The target is a type II toxin-antitoxin system PemK/MazF family toxin from Bacillales.

Target sequence: MKPGEIYDLYFPFKTPIKPGQEMGKIRPALILAVSSSGTALALSLKITGTGPTSEYPYRIPIFFWRDANLDKPSYVELDTEMPIRIISRQYPRGELKPADFNNVLKEYRKYKLG

Starting antibody Fv, with heavy (HC) and light (LC) chains each numbered sequentially: VH: QVQLQESGPGLVKPSETLSLTCTVSGFSVGSYSLHWVRQAPGKGLEWLGVIADDGATSYNTPFTSRLTISVDTSKNQFSLKLSSVTAADTAVYYCARTDKEAFGHWGQGTLVTVSS VL: EIVLTQSPDFQSVTPKEKVTITCRASQSVDNYLHWYQQKPDQSPKLLIKHASTLQSGIPSRFSGSGSGTDFTLTINSLEAEDAATYYCQQSVLFPFTFGQGTKLEIK

The predicted pose of the binder on its target:
């Protein structure tokens, strides 16, 4: 697992769960950073097929989404940080091209500072 | 077959807005990110910006206040507007599409002259 | 932004000779460096992408090498039709940038 890779990760729903109700959903997620301590921890951001709106203003376009093995025009959601545990090795479903990843990093840094 | 074709006025007066359209065929503007590149006479190539299928853009820094790139999926076209032009904006303007980050498809280019 | 500096700016070359053109990046671009040929009054034509991948329909006398910051375009046996201006371009960071160009003439 390395920065720029895309994995299908489980995202739990925030609402209370009744018996028989779905507890969450699998979503593509961008690995933004991996812990330098050598732990099985990484920081991820959710990828969505829906562009930015006034309600969701932190969606950054992936200009080379075909080359990242995504099925449709897609966006990285900067405000969806999720630490993940790297317990078992899985193959990534794709990887952002450098211009897209560096653009996400630039916008993510702005988002955290501002 | 993938084709791109620029169109628009060849002469624009200083301080006015340069407006160009790229008509594409062989693919949908809704399926690719599309670019504008220009070349002043006798000079090198300058990347202006990119537009995603949904209208999201990234512009080269000197142009952020003057450049608008837009897309019209119903006409299979995308457009460039550059406001407040000067003689320095005289150039051949190309529309282009990437293939694995490299510009594999270019329009023929259209010369725009900024002159009084 | 990444500045690409080509050398030489201009070269006059005898047919059948080997030609090398260099491109130096101000910071690493890994292998995301592409080469274009542009003849007078024509659009640029992609020759090589990702430093070394020759494009379909391009003569095998063209080759590319390098990674990181230093790249070379080679024409192993120059032909008259190779008279053109050559540009490198990086796709690691927006804005995308081009080298200033290298003009080759036949003589």
């Amino acid at each position: 697992m390395k920065p720029g890779e895309i994995y299908d990760l489980y995202f739990p729903f925030k609402t209370p769960i009744k018996p028989g109700q779905e507890m969450g959903k699998i979503r593509p997620a961008l690995i933004l950073a991996v812990s330098s301590s050598g732990t099985a921890l990484a920081l991820s951001l959710k990828i969505t097929g829906t562009g930015p709106t006034s309600e969701y203003p932190y969606r950054i376009p992936i200009f080379f989404w075909r080359d990242a093995n995504l099925d449709k025009p897609s966006y990285v959601e900067l405000d969806t940080e999720m630490p993940i545990r790297i317990i078992s090795r899985q193959y990534p479903r794709g990887e952002l091209k450098p211009a897209d990843f560096n653009n996400v990093l630039k916008e993510y840094r702005k988002y955290k500072l501002g | 077959q993938v084709q791109l074709q620029e169109s628009g006025p060849g002469l624009v007066k200083p301080s006015e807005t340069l407006s160009l359209t790229c008509t594409v065929s062989g693919f949908s503007v809704g399926s690719y990110s599309l670019h504008w590149v220009r070349q002043a006479p006798g000079k090198g190539l300058e990347w202006l910006g990119v537009i995603a299928d949904d209208g999201a853009t990234s512009y080269n820094t000197p142009f952020t206040s003057r450049l608008t790139i837009s897309v019209d999926t119903s006409k299979n076209q995308f457009s460039l507007k550059l406001s407040s032009v000067t003689a320095a904006d005289t150039a051949v303007y190309y529309c282009a599409r990437t293939d694995k980050e490299a510009f594999g498809h270019w329009g023929q280019g259209t010369l725009v002259t900024v002159s009084s | 932004e990444i500045v690409l500096t080509q050398s030489p700016d201009f070269q006059s070359v005898t047919p059948k000779e080997k030609v090398t053109i260099t491109c130096r990046a101000s910071q690493s671009v890994d292998n995301y460096l592409h080469w274009y040929q542009q003849k007078p009054d024509q659009s640029p034509k992609l020759l090589i992408k990702h430093a070394s991948t020759l494009q379909s329909g391009i003569p095998s006398r063209f080759s590319g090498s390098g990674s990181g910051t230093d790249f070379t375009l080679t024409i192993n046996s120059l032909e008259a039709e190779d008279a053109a201006t050559y540009y490198c371009q990086q796709s690691v960071l927006f804005p995308f940038t081009f080298g200033q160009g290298t003009k080759l003439e036949i003589k």

All structures and binding outcomes here are computed predictions, with no measurements behind them.

## Design 1

HC glutamate 101 to histidine is paired with LC valine 92 to tyrosine. The glutamate forms a salt bridge with target Lys97, near Asp67; the valine contacts target Pro98, and its backbone hydrogen-bonds to Ala99 and Asn102. The resulting antibody is predicted to be a far looser binder than the starting design, which remains the incumbent. No reliable pose emerges. Losing the salt bridge may matter, but this comparison cannot separate the replacements.

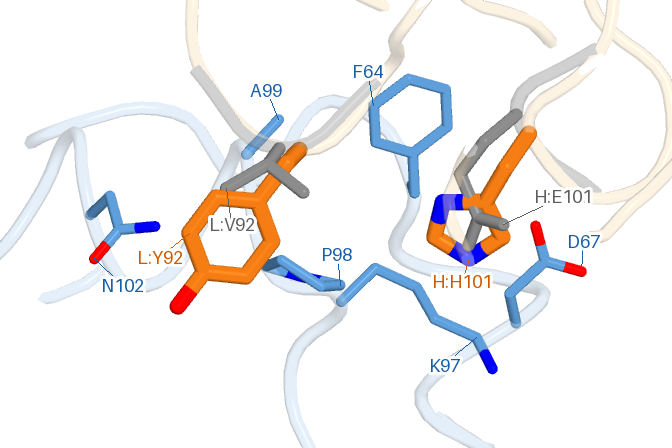
HC glutamate 101 to histidine and LC valine 92 to tyrosine, overlaid on the incumbent's pose, with old side chains gray, new ones orange and target residues, including Lys97 and Pro98, blue. These views use one predicted model apiece and draw its polar contacts as dashes; the text follows the consensus of the predictions, so the two can differ.

## Design 2

HC valine 50 to tryptophan and HC threonine 98 to tyrosine replace residues resting against target Phe63 and Phe64, respectively. Under this variant, interaction with the target is expected to be strongly disfavoured, and the incumbent stays. The binding geometry is uncertain; the larger rings plausibly crowd the target phenylalanines.

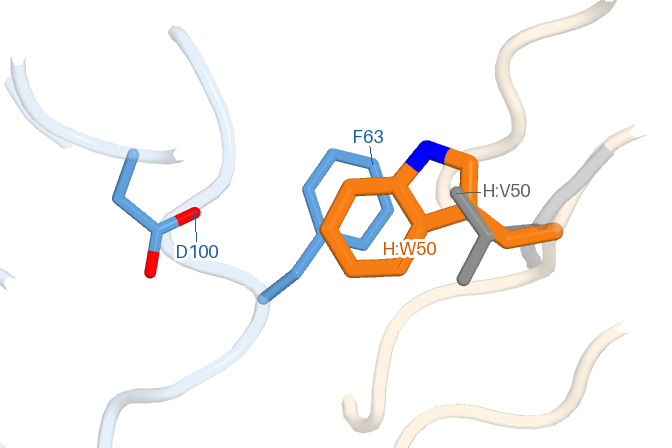
HC valine 50 to tryptophan, overlaid on the incumbent's pose beside target Phe63 and Asp100.

## Design 3

HC lysine 100 to phenylalanine accompanies LC leucine 93 to glutamine. The lysine grazes target Asp67, and the leucine lies against target Asn102. The prediction is a large regression from the incumbent. Without a dependable pose, contacts cannot explain the loss.

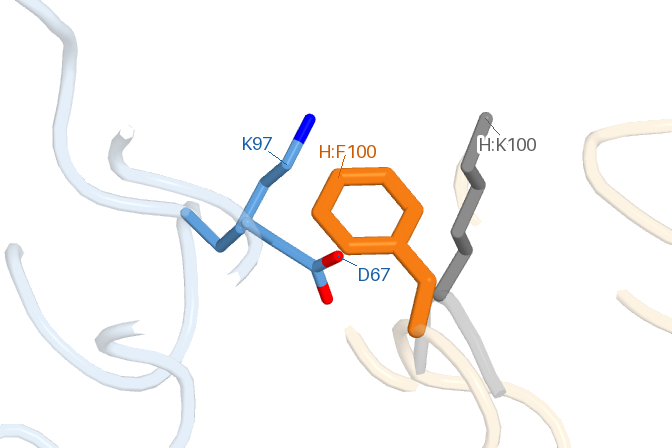
HC lysine 100 to phenylalanine, overlaid on the incumbent's pose beside target Asp67 and Lys97.

## Design 4

The replacements are HC threonine 98 to serine and LC phenylalanine 94 to arginine. Both original residues touch target Phe64, and the phenylalanine also meets target Phe63 and Ala99. In predicted binding, the variant is severely impaired relative to the incumbent. It cannot be placed reliably. A charge in this nonpolar patch is probably costly, though the lost threonine methyl may contribute.

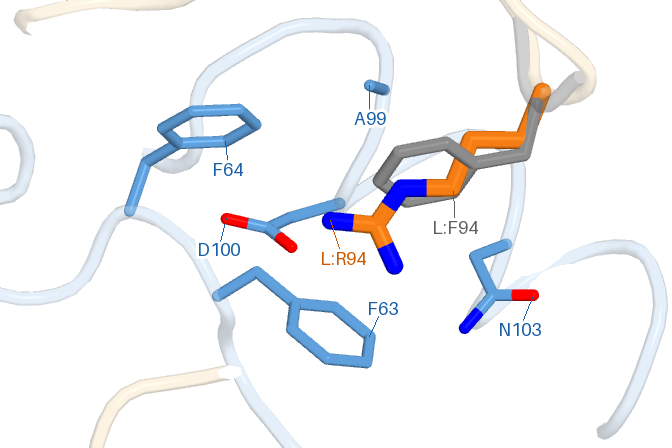
LC phenylalanine 94 to arginine, overlaid on the incumbent's pose beside target Phe63, Phe64 and Ala99.

## Design 5

HC serine 33 to isoleucine joins HC valine 50 to tryptophan. Both original residues contact target Phe63, and the serine hydrogen-bonds to its backbone. The pair yields a binder expected to grip the target far less firmly than the incumbent. Its contacts are unresolved. Isoleucine's side chain cannot hydrogen-bond, and tryptophan, shared with design 2, may be too bulky.

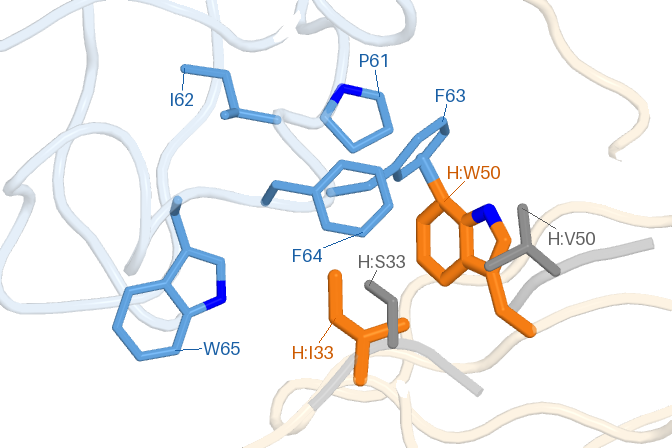
HC serine 33 to isoleucine and HC valine 50 to tryptophan, with target Pro61 through Trp65.

## Design 6

LC valine 92 to tyrosine is made alone, at the position contacting target Pro98, Ala99 and Asn102. In the prediction it appears to boost binding, and this design becomes the incumbent.

Tyrosine keeps the packing against target Pro98 and the backbone bond to Ala99, while the Asn102 bond and the salt bridge from HC Glu101 to target Lys97 disappear. Aromatic rings pair well with proline, which may explain the gain. The result also implicates HC His101 in design 1.

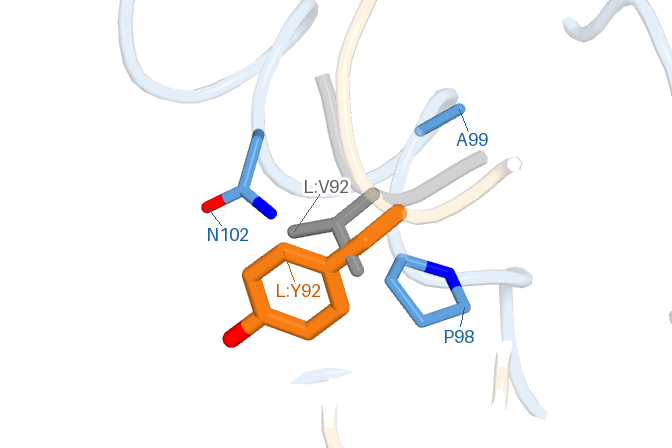
LC valine 92 to tyrosine, with target Pro98, Ala99 and Asn102.

## Design 7

HC aspartate 54 to serine is combined with HC glutamate 101 to histidine. The aspartate touches and hydrogen-bonds to target Tyr75; the glutamate lies against target Phe64 and Lys97, near Asp67. The result is modelled as a far looser binder than the incumbent. No trustworthy pose is found, and histidine, shared with design 1, is the likelier cause.

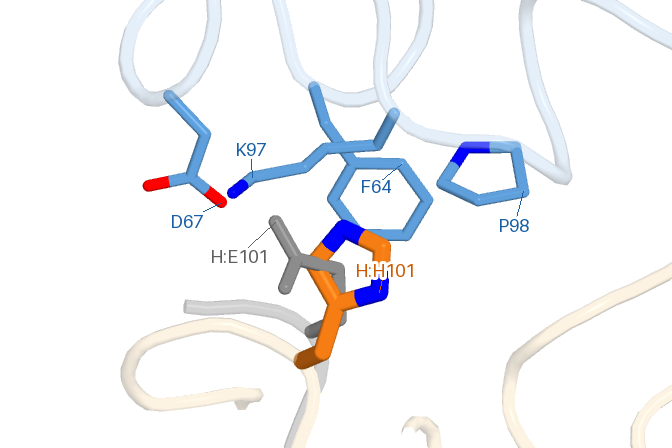
HC glutamate 101 to histidine, with target Phe64, Asp67 and Lys97.

## Design 8

LC tyrosine 32 to phenylalanine and LC tyrosine 92 to phenylalanine remove the hydroxyls from rings contacting target Pro98. Interaction is predicted to be heavily disfavoured relative to the incumbent. The pose is uncertain. One or both hydroxyls may suit the polar surroundings, but the incumbent's contacts do not explain so large a loss.

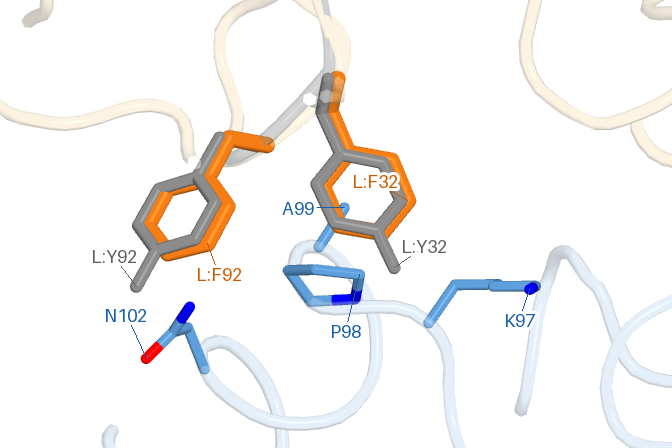
LC tyrosines 32 and 92 to phenylalanine, overlaid on the incumbent's pose beside target Lys97, Pro98, Ala99 and Asn102.

## Design 9

HC serine 33 to asparagine comes with LC leucine 93 to aspartate. The serine engages target Phe63 and its backbone, and the leucine touches target Asn102. The computed outcome is an improvement on the incumbent, and both replacements are carried forward.

HC Asn33 preserves the serine's contacts, while LC Asp93 forms a salt bridge with target Lys106. Elsewhere, HC Asp53 leaves target Pro73 to contact Trp65 and pair with Arg66, HC Asp54 shifts its packing from target Tyr75 to Pro73, and HC Tyr32 loses target Arg66. Better charge pairing probably helps, although neither replacement is isolated.

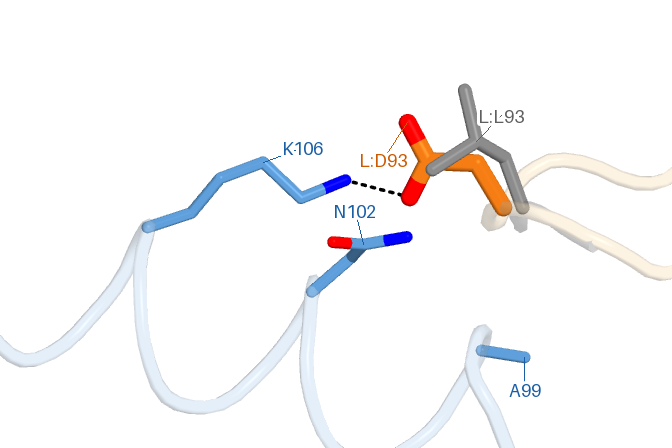
LC leucine 93 to aspartate, with target Ala99, Asn102 and Lys106.

## Design 10

HC aspartate 54 to serine is paired with HC serine 58 to histidine. HC Asp54 touches target Pro73 and hydrogen-bonds to Tyr75; HC Ser58 contacts target Phe63. Predicted binding is improved, making this the incumbent.

HC Ser54 only grazes the aspartate's former partners, and HC His58 rests against target Phe63. LC Asp93 and LC Phe94 gain contact with target Asn102 and Asn103, respectively, while HC Glu101 approaches the like-charged target Asp67. The histidine ring may cover Phe63 better, but either replacement could be responsible.

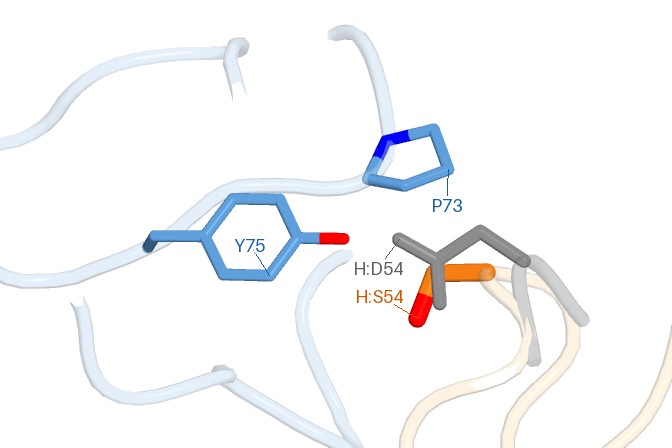
HC aspartate 54 to serine, with target Pro73 and Tyr75.

## Design 11

HC histidine 58 to valine and LC phenylalanine 94 to leucine replace rings touching target Phe63; the latter also reaches target Ala99 and Asn103. They yield a binder modelled to grip much less firmly than the incumbent.

Both new residues still touch target Phe63, and LC Leu94 keeps a backbone bond to target Lys106 but loses Ala99 and Asn103. LC Asp93 also loses target Asn102, and LC Phe96 loses target Ala99. Smaller aliphatic groups probably underfill this region.

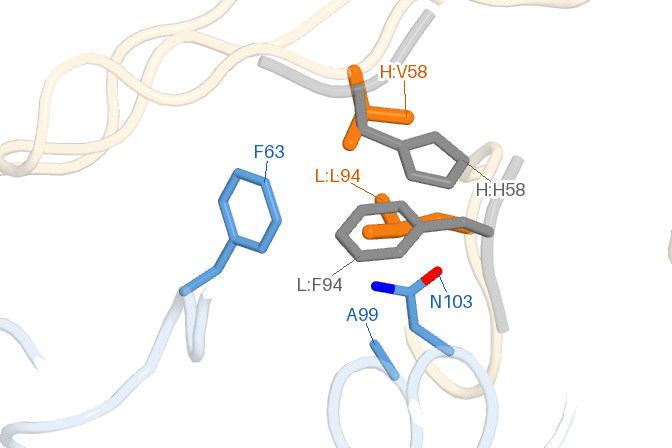
LC phenylalanine 94 to leucine and HC histidine 58 to valine, with target Phe63, Ala99 and Asn103.

## Design 12

HC aspartate 53 to threonine accompanies HC lysine 100 to leucine. The aspartate engages target Trp65 and forms a salt bridge with Arg66; the lysine forms one with target Asp67. Computationally, the pair appears to compromise binding, and the incumbent stays.

Threonine retains only a hydrogen bond to target Trp65, leucine scarcely reaches target Asp67, and LC packing against target Lys97 and Asn102 is lost. The missing salt bridges are the likely cost.

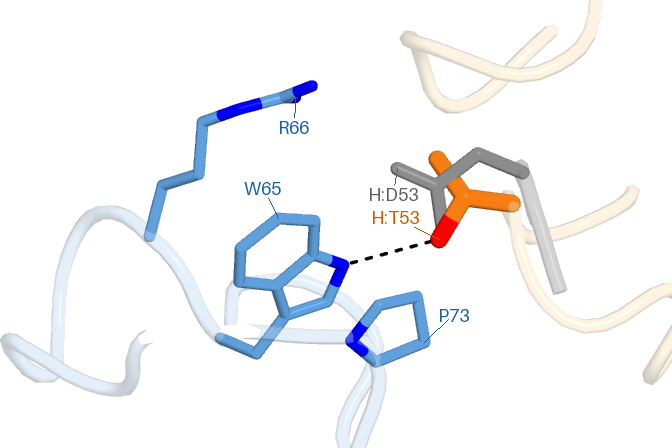
HC aspartate 53 to threonine, with target Trp65, Arg66 and Pro73.

## Design 13

HC glutamate 101 to tyrosine replaces a residue lying against target Phe64 and Lys97, close to Asp67. The resulting antibody is predicted to be a looser binder than the incumbent.

Tyrosine keeps that packing and exchanges the like-charge proximity to target Asp67 for contact and a hydrogen bond, so the contacts alone do not explain the decline. Negative charge near target Lys97 may matter more, consistent with the histidine variants.

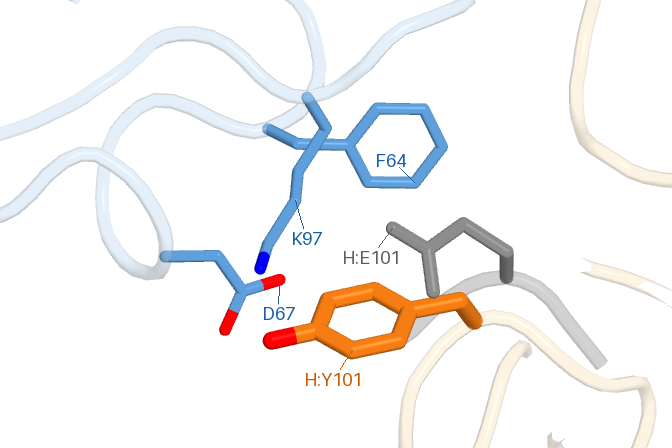
HC glutamate 101 to tyrosine, with target Phe64, Asp67 and Lys97.

## Design 14

HC lysine 100 to tyrosine joins LC tyrosine 32 to methionine. The lysine pairs with target Asp67, and LC Tyr32 covers target Lys97 and Pro98. Under this variant, interaction is expected to be disfavoured relative to the incumbent.

HC Tyr100 merely brushes target Asp67, and LC Met32 keeps only target Pro98. LC Phe94 and LC Phe96 lose target Asn103 and Ala99, respectively. Both the lost salt bridge and the reduced packing may contribute.

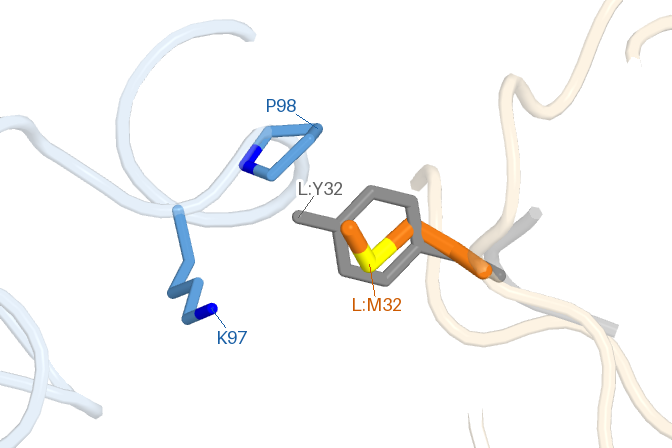
LC tyrosine 32 to methionine, with target Lys97 and Pro98.

## Design 15

HC serine 54 to leucine replaces a residue in marginal contact with target Pro73 and Tyr75. The prediction is essentially no change from the incumbent, which is retained. Leucine settles against target Pro73, suggesting that extra packing here matters little.

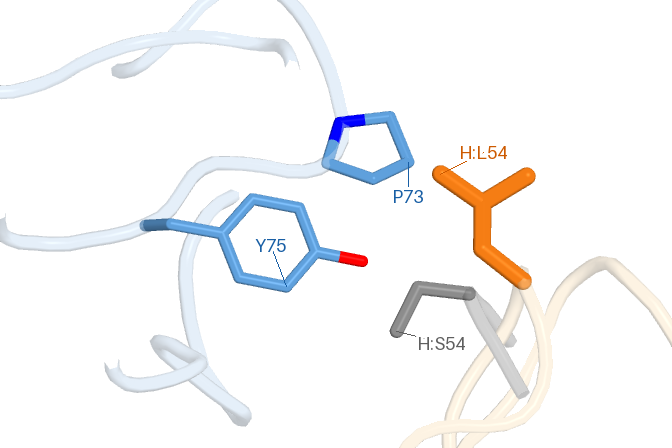
HC serine 54 to leucine, with target Pro73 and Tyr75.

## Overall ranking and target preferences

Design 10 ranks highest, with a confidently modelled interface and far better predicted binding than the start. It carries HC Asn33, Ser54 and His58, and LC Tyr92 and Asp93.

Final sequence: VH: QVQLQESGPGLVKPSETLSLTCTVSGFSVGSYNLHWVRQAPGKGLEWLGVIADSGATHYNTPFTSRLTISVDTSKNQFSLKLSSVTAADTAVYYCARTDKEAFGHWGQGTLVTVSS VL: EIVLTQSPDFQSVTPKEKVTITCRASQSVDNYLHWYQQKPDQSPKLLIKHASTLQSGIPSRFSGSGSGTDFTLTINSLEAEDAATYYCQQSYDFPFTFGQGTKLEIK

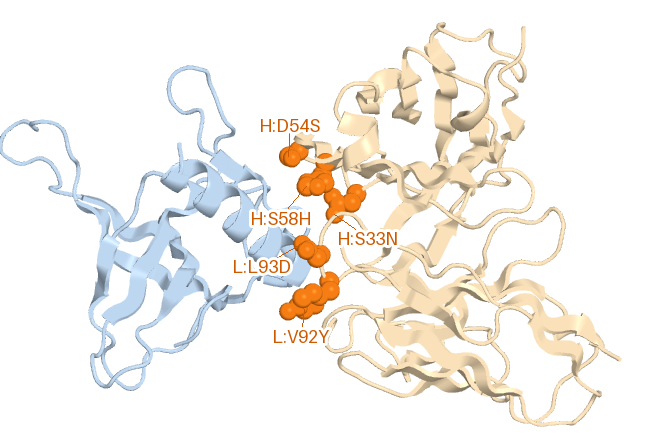
The final complex, with the target pale blue, the binder pale orange and side chains differing from the start as orange spheres.

The predictions favour close packing around target Phe63, Phe64, Pro98 and Ala99, supplied by rings at HC 58, LC 94 and LC 96 and tyrosines at LC 32 and LC 92. Alongside these, they favour compact residues at HC 50 and HC 98, and a small polar side chain at HC 33 that can hydrogen-bond to the target Phe63 backbone.

Around this core, they favour complementary charges: HC Asp53 for target Arg66, HC Lys100 for target Asp67, LC Asp93 for target Lys106, and HC Glu101 near target Lys97. HC 54 appears permissive.

Although most of the evidence comes from paired replacements, the predictions argue against bulky rings at HC 50 or HC 98, arginine or leucine at LC 94, removing both hydroxyls at LC 32 and LC 92, and giving up the charges at HC 53, HC 100 or HC 101.